Student: The target is a transposase IS200-like domain-containing protein: MSRNFHQLHLHLVFVTKHRDHLINDQLEKSLYQHLWVKAHELELFPIAINGTKDHLHLLIGIPSTLSVASIVKNLKGSSSRFANDFMGNQDLFQWSRGYEAFTVSKKDIPMIKSYIRNQNDHHKKGSVKSDLEF
The starting antibody Fv, numbered sequentially along each chain, is: VH: EVQLVQSGAEVKKPGSSVKVSCKASGGTSGVYSISWVRQAPGQGLEWMGGIMPELDITNYAQKFQGRVTITADESTSTAYMELSSLRSEDTAVYYCARQDLTSKYDDDSWGQGTLVTVSS VL: NFMLTQPHSVSESPGKTVTISCTRSSGNKGSDYEYWYQQRPGSAPTTVIYRDDKRASGVPDRFSGSIDSSSNSASLTISGLKTEDEADYYCQSSDYQLNIQVFGGGTKLTVL

The two are predicted to dock like this:
């Protein structure tokens, strides 16, 4: 009976502290997998994840019973701990304190999913939506 | 409970390729990986690579990089492993193994194995 | 890359306890999970221990897994040994930095 009547979707953006290039090629796959698995453990419904060396985008379905703040705190907290373990137990990986969260209508899911999947092309071409970043 | 059924045994010539399938049925929905593990006669288990189908994230052991390709088709719940440029030392039983990536389920399982014999 | 080292073989009498070690050759970063698999002759492996110390479904409680971070090792302990426990046992863990999995060389358990 979960989510039958109140399907809510969020587009989240997490940025590394000072936009440092902390999400290198080695970390990227493991970080995305970690966030995807963590989202499922929190009973969220991840749809897309992608990003660059200094940020990521996550498109998720959420239950109506969880606050955005709680979701973000759990995802950022667990992924920061994971990334530091990956980097050798130093406090090298930090997200910036803020986050961006946008509601997404069901009709817009394919478009936002495509935007997220093409993240490297958007940043390479300068098509970043700056009003969706800090 | 998830069951993994693999394709049948194959006999191949050196230099050719083999593609082994691994079909999942039953069990609980979840987030999982599929690994491919081989065992040469009288030898231990050797990890070749794996895939997380939902994200299409693949990883390969360095020994097999460039010769192995792992894919998944979620519409049929089937994973594939293709090994190219076969040599006699590739004679082995090839297993697929499913590992639940969340802490909610213990749906880990192994396929029955696929014997691949590479002979001249 | 790191390696996982297991004793090649161990043997013990029925009713006794055996411990099979699995030692990581370098850098254990603490968040890697350790797994143990049993393989009887002619059969596919089966999971015995997942996520360090959790028994897979259907595994008797006389099987237990443990981690010793100070010695960079994992252990599989089988108490009350039975002849049906005679099998090969493999440990497995992950290498985060290379995004790969590593198996130990396997331990042949003989129950005399």
């Amino acid at each position: 009976m979960s989510r039958n009547f109140h399907q809510l979707h969020l587009h989240l953006v997490f940025v590394t502290k000072h936009r440092d290039h902390l999400i290198n090629d080695q970390l990227e796959k493991s970080l995305y997998q970690h966030l995807w698995v963590k989202a499922h453990e929190l009973e969220l419904f991840p749809i897309a994840i992608n990003g660059t060396k200094d940020h990521l985008h996550l498109l998720i379905g959420i239950p109506s019973t969880l606050s955005v703040a709680s979701i973000v705190k759990n995802l950022k907290g667990s992924s920061s701990r994971f990334a530091n373990d990956f980097m050798g137990n130093q406090d090298l990986f930090q997200w910036s304190r803020g986050y961006e969260a946008f509601t997404v209508s069901k009709k817009d899911i394919p478009m936002i999913k495509s935007y997220i999947r093409n993240q490297n092309d958007h940043h390479k071409k300068g098509s970043v939506k700056s009003d969706l970043e800090f | 409970e998830v069951q993994l059924v693999q394709s049948g045994a194959e006999v191949k010539k050196p230099g050719s390729s083999v593609k082994v399938s691994c079909k999942a049925s039953g069990g609980t929905s979840g987030v999982y990986s599929i690994s491919w593990v081989r065992q040469a006669p009288g030898q231990g288990l050797e990890w070749m690579g794996g895939i997380m189908p939902e994200l299409d994230i693949t990883n390969y052991a360095q020994k097999f990089q460039g010769r192995v390709t792992i894919t998944a088709d979620e519409s049929t719940s089937t994973a594939y492993m293709e090994l190219s440029s076969l040599r006699s030392e590739d004679t082995a039983v090839y297993y697929c193994a499913r590992q639940d990536l969340t802490s909610k389920y213990d749906d880990d399982s192994w396929g029955q194995g696929t014997l691949v014999t590479v002979s001249s | 890359n790191f390696m996982l080292t297991q004793p090649h073989s161990v043997s013990e009498s029925p009713g006794k306890t055996v411990t099979i070690s699995c030692t990581r050759s370098s850098g254990n970063k603490g968040s890697d999970y350790e797994y143990w698999y049993q393989q009887r002759p002619g059969s596919a492996p089966t999971t015995v221990i997942y996520r360090d110390d959790k028994r897979a479904s259907g595994v008797p409680d006389r099987f237990s897994g443990s981690i010793d971070s100070s010695s960079n090792s994992a252990s599989l302990t089988i108490s009350g040994l039975k002849t049906e426990d005679e099998a090969d046992y493999y440990c497995q863990s992950s290498d985060y930095q290379l995004n790969i999995q590593v198996f130990g060389g396997g331990t042949k358990l003989t129950v005399l």

Tutor: All structures and binding outcomes here are computed predictions, with no measurement to confirm them.

Student: Heavy-chain L55 rests against the target's W36 and I49. What is the verdict on L55Y: tighter, looser or the same binding?

Tutor: Far looser, by prediction. The candidate has no reliable placement on the target, so its new contacts are unknown. Tyrosine may be too bulky for the space leucine fills.

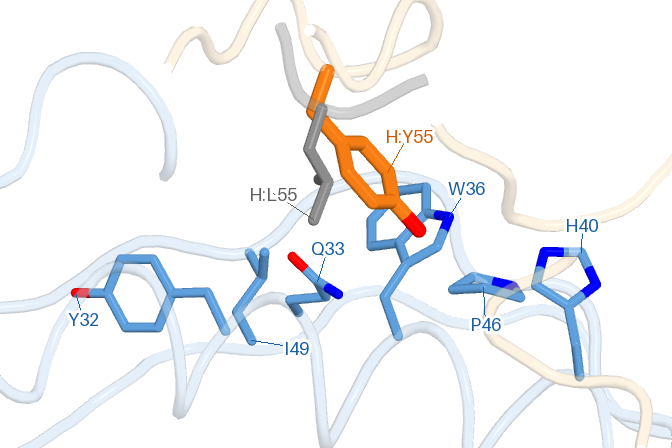
Heavy-chain L55Y is overlaid on the earlier pose, with the old side chain gray, the new one orange and target residues, including W36 and I49, blue. Here and below, any dashes link polar atoms that lie close in one sampled model; the description keeps to bonds found in a majority of the models.

Student: Heavy-chain V31 lies against the target's H40. What would you anticipate from V31N?

Tutor: A steep decline in predicted binding, with no dependable pose. Asparagine is similar in size but polar, so this contact probably favors a nonpolar surface.

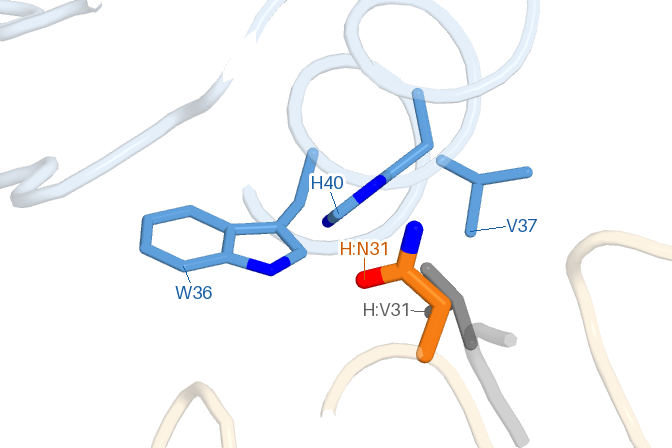
Heavy-chain V31N is set on the earlier pose beside target W36, V37 and H40.

Student: Heavy-chain L101 touches the target's V37. Would L101F bind any differently?

Tutor: Yes, it is predicted to bind much more weakly, and no clear complex emerges. Both residues are hydrophobic, which suggests the ring's size or shape is the trouble.

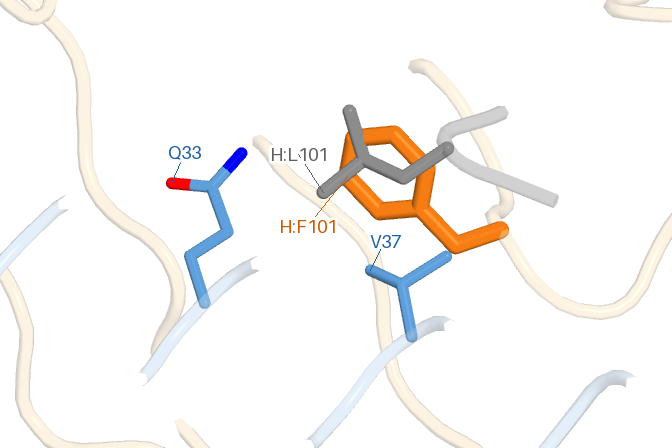
Heavy-chain L101F appears in the earlier pose with target Q33 and V37.

Student: The next candidate combines heavy-chain I57E and T58W with light-chain K29H. Heavy-chain I57 leans on the target's K29, which also hydrogen-bonds to the backbone of heavy-chain T58; light-chain K29 has no steady contact. Is the target held more firmly?

Tutor: No, far less firmly in the prediction, and the placement is uncertain. Lost isoleucine packing or tryptophan's bulk could be responsible, but the changes can't be separated.

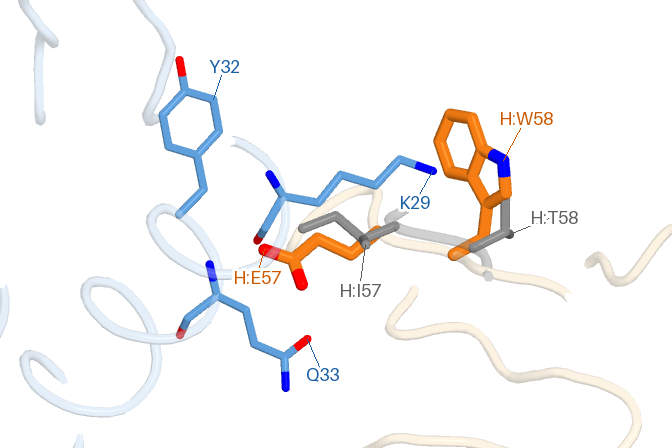
Heavy-chain I57E and T58W are overlaid on the earlier pose near target K29, Y32 and Q33.

Student: Heavy-chain K104 hydrogen-bonds to the target's H40 backbone, lies along its E41 and forms a salt bridge with its E43. Light-chain Y96 grazes target S30 and F86. Your verdict on heavy-chain K104Q with light-chain Y96F?

Tutor: Much looser, as modelled, with no trustworthy pose. Removing a positive charge beside two glutamates is a plausible cause, though the light-chain change may contribute.

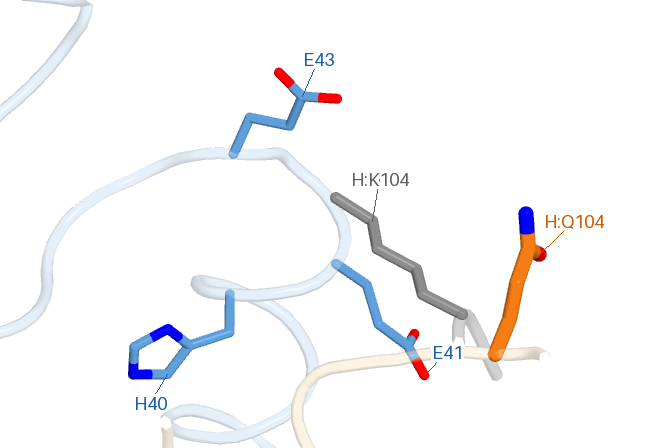
Heavy-chain K104Q is drawn in the earlier pose with target H40, E41 and E43.

Student: What do you expect from heavy-chain L55T, I57W and N59D? The leucine contacts target W36 and I49, while the isoleucine rests on target K29 and the asparagine just reaches it.

Tutor: Essentially unchanged predicted binding, so the start remains the best design so far. The pose shifts: heavy-chain T55 keeps target W36, the new tryptophan covers target Y32, Q33, W36 and I49, and the aspartate forms a salt bridge with target K29. Heavy-chain E54 gains a hydrogen bond to target H40, while heavy-chain K104 loses its own and heavy-chain M52 leaves target W36. Gains and losses seem to cancel.

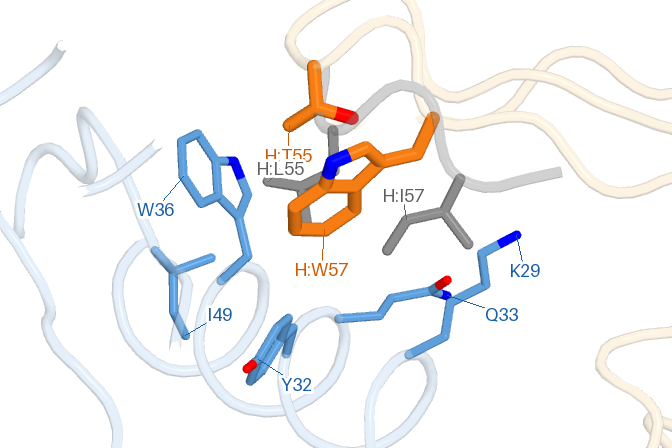
Heavy-chain I57W and L55T are shown with target K29, Y32, Q33, W36 and I49.

Student: Would heavy-chain E54Y and L101Y with light-chain N99Q make a difference? The glutamate touches and hydrogen-bonds to target W36, the leucine meets target V37, and the asparagine hydrogen-bonds to target S30.

Tutor: Yes, computed binding is far weaker, without a settled pose. That fits the earlier trouble with a ring at heavy-chain 101, although any of the three could be responsible.

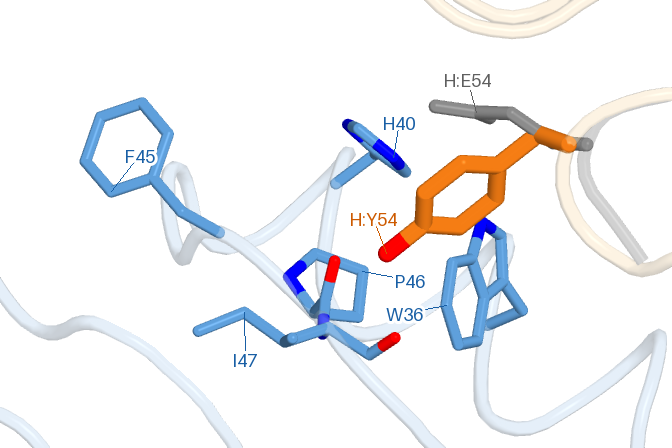
Heavy-chain E54Y is placed on the earlier pose near target W36, H40 and F45.

Student: Light-chain Y96 only brushes the target's S30 and F86. I'm curious whether Y96R holds the target more firmly.

Tutor: Yes, more firmly by prediction, making this the best design so far. Arginine lightly touches target F82, D85 and F86. Attraction to the aspartate may help, but such faint contacts don't fully explain the gain.

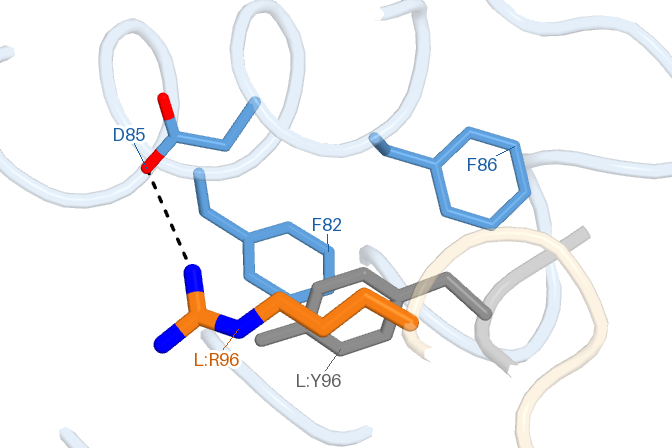
Light-chain Y96R is shown beside target F82, D85 and F86.

Student: With that arginine kept, heavy-chain L55 touches target W36, heavy-chain S103 makes a backbone hydrogen bond to target E41, and heavy-chain K104 contacts target H40 and E41. Are L55R, S103N and K104R together tighter, looser or the same?

Tutor: Far looser in the model, which gives no credible placement. A charge in leucine's hydrophobic spot may be costly, though this candidate doesn't isolate it.

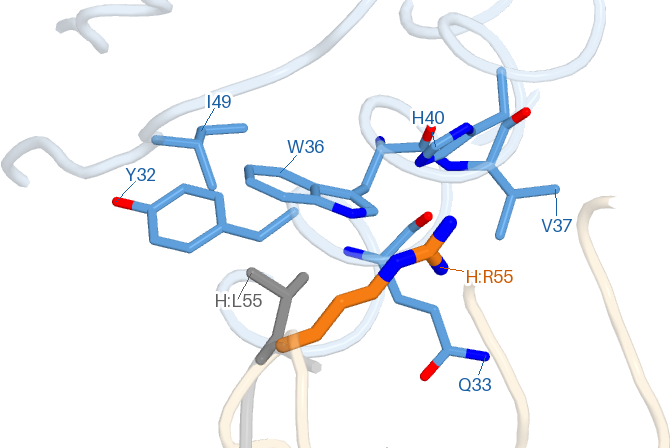
Heavy-chain L55R is overlaid on the earlier pose among target Y32, W36 and I49.

Student: Heavy-chain M52 sits against target Q33 and W36, and light-chain R96 skims target F82, D85 and F86. What would you anticipate from heavy-chain M52E with light-chain R96P?

Tutor: A large predicted decline, with the complex unresolved. Burying glutamate could be unfavorable, and proline could distort the light-chain loop.

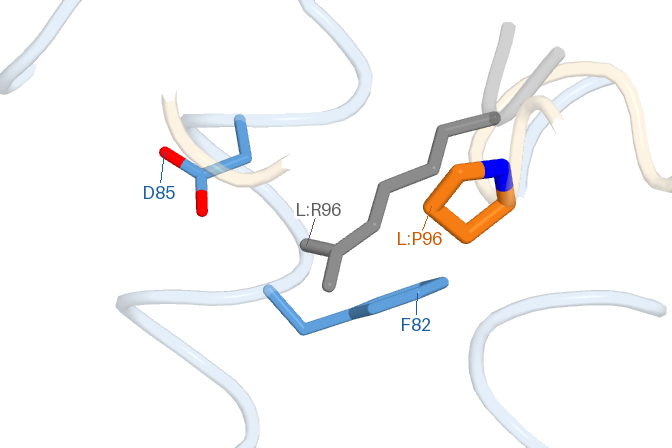
Light-chain R96P appears in the earlier pose with target F82 and D85.

Student: Suppose those residues change through heavy-chain M52D and light-chain R96Y instead, along with heavy-chain L101Q, where leucine meets target V37. Any difference?

Tutor: Yes, much weaker binding is expected, and no pose is convincing. Two hydrophobic contact residues turn polar and the helpful arginine is gone, so each change may cost something.

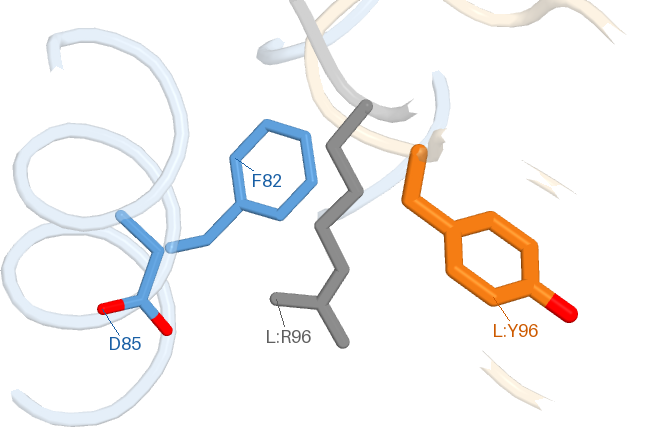
Light-chain R96Y is set on the earlier pose near target F82 and D85.

Student: Heavy-chain L55 rests on target W36, and heavy-chain T102 on target E41. Does pairing L55Y with T102Y give a firmer hold than the best design so far?

Tutor: No, the predicted hold is far weaker, with no reliable contacts to inspect. L55Y fares badly alone, so it may account for this without T102Y.

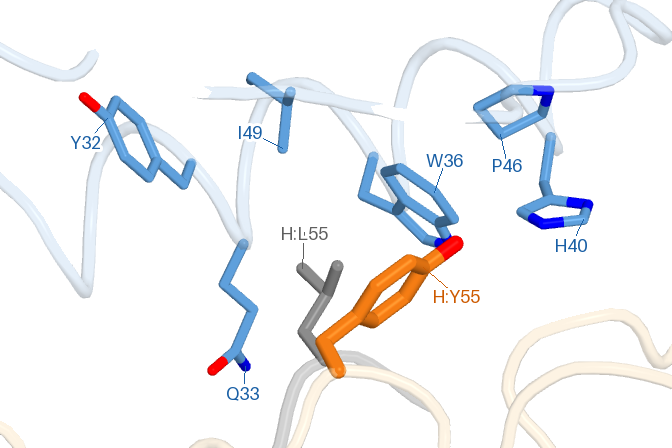
Heavy-chain L55Y is drawn in the earlier pose with target Y32, W36 and I49.

Student: What is your verdict on heavy-chain M52F with light-chain Q97R? The methionine contacts target Q33 and W36, and the glutamine scarcely reaches target F86, M87 and G88.

Tutor: Tighter, as predicted, and both changes carry forward. Phenylalanine keeps target Q33 and W36 and adds V37, while arginine settles against target F86. Heavy-chain L55 also gains target Y32. Broader packing on the target's helices probably helps, but neither change can take sole credit.

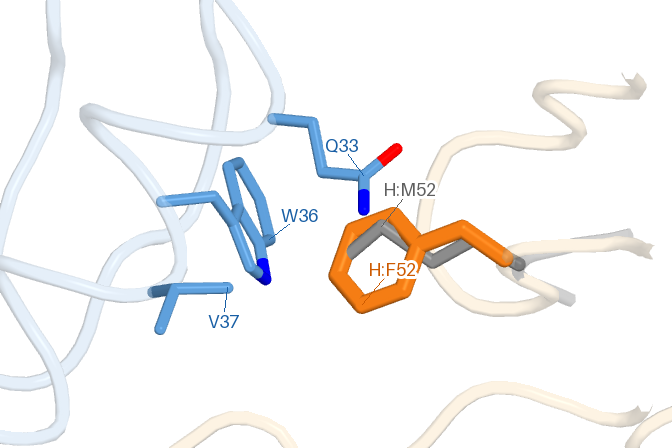
Heavy-chain M52F is shown with target Q33, W36 and V37.

Student: Heavy-chain S103 has that backbone hydrogen bond to target E41. What do you expect from S103K?

Tutor: Essentially no change in computed binding, so serine stays. Lysine only grazes target E41, and light-chain R96 loses packing against target F82. No salt bridge appears, which may be why the charge adds nothing.

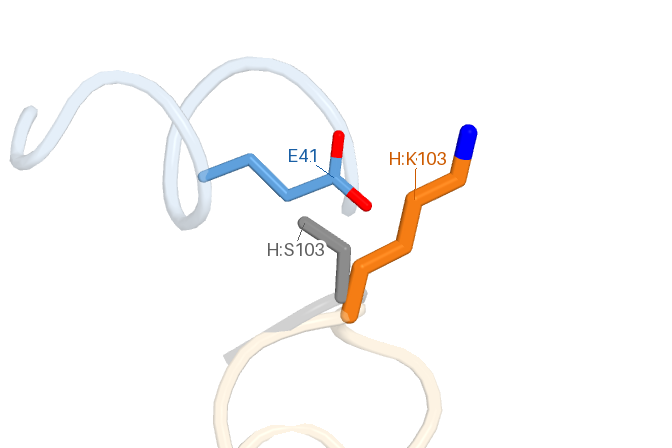
Heavy-chain S103K is shown beside target E41.

Student: Would heavy-chain S33T, E54P and Q99E alter binding? Of the old residues, only E54 has steady contacts, touching and hydrogen-bonding to target W36.

Tutor: Yes, predicted binding is stronger, and all three are kept. Proline lies against target W36 without the hydrogen bond, threonine brushes target Q33, and the new glutamate makes no lasting contact. Proline might stiffen the loop, but the contacts don't explain the gain or single out a change.

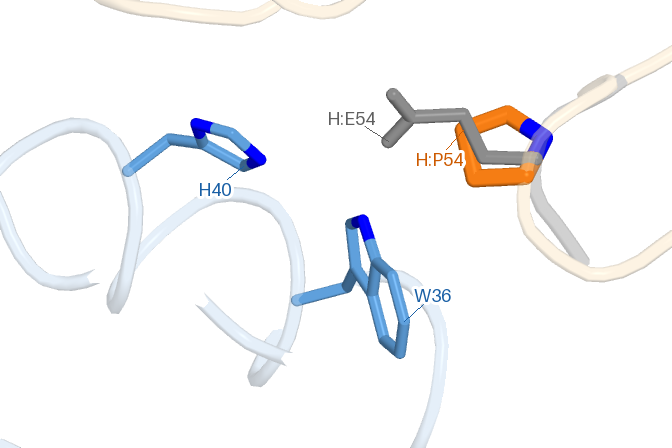
Heavy-chain E54P is shown with target W36 and H40.

Student: Heavy-chain S103 still makes its backbone hydrogen bond to target E41. I wonder whether S103N alone binds more firmly.

Tutor: No, about as firmly in the prediction, so serine remains. Asparagine hardly touches target E41, suggesting, as lysine does, that the hydrogen bond matters little.

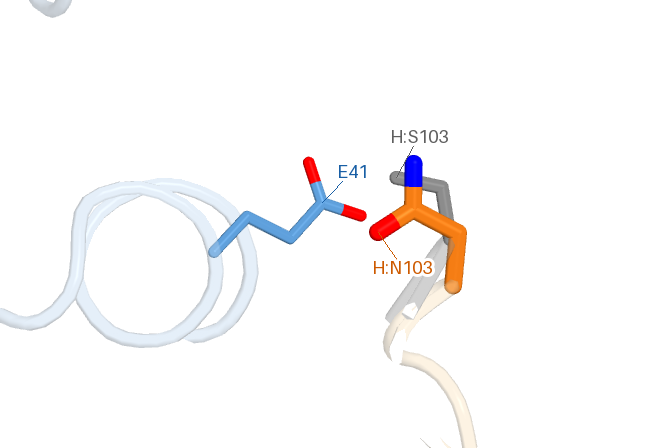
Heavy-chain S103N is shown next to target E41.

Student: Which design is best overall?

Tutor: The one with heavy-chain S33T, M52F, E54P and Q99E and light-chain Y96R and Q97R. It has a confidently modelled interface and is predicted to bind far better than the start: VH: EVQLVQSGAEVKKPGSSVKVSCKASGGTSGVYTISWVRQAPGQGLEWMGGIFPPLDITNYAQKFQGRVTITADESTSTAYMELSSLRSEDTAVYYCAREDLTSKYDDDSWGQGTLVTVSS VL: NFMLTQPHSVSESPGKTVTISCTRSSGNKGSDYEYWYQQRPGSAPTTVIYRDDKRASGVPDRFSGSIDSSSNSASLTISGLKTEDEADYYCQSSDRRLNIQVFGGGTKLTVL

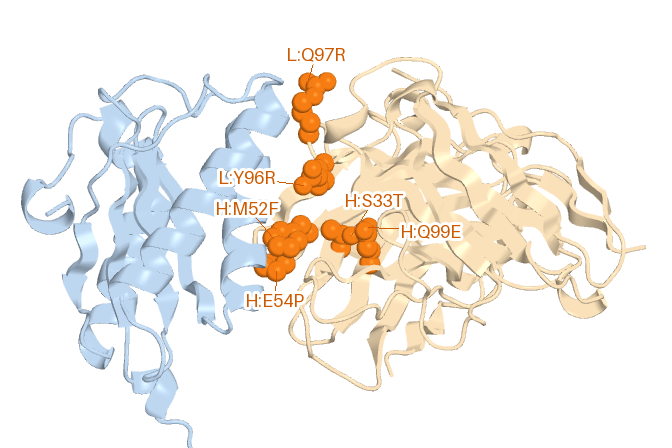
The final complex shows the target in pale blue and the binder in pale orange, with side chains that differ from the start as orange spheres.

Student: So what does this target want from a binder?

Tutor: The predictions favor hydrophobic packing along the target helix bearing W36 and V37, supplied by heavy-chain V31, F52, P54, L55, I57 and L101. Beside it, heavy-chain T102 and a positively charged K104 meet target E41, and the lysine pairs with target E43. On the light chain, they favor arginines at 96 and 97 near target F86, with N99 retained to hydrogen-bond to target S30.

They argue against aromatic rings at heavy-chain 55 and 101 and asparagine at heavy-chain 31. Less certainly, since these changes come in groups, they discourage acids at heavy-chain 52, arginine at 55 and replacing that chain's K104. Heavy-chain 103 tolerates lysine or asparagine, with no predicted gain.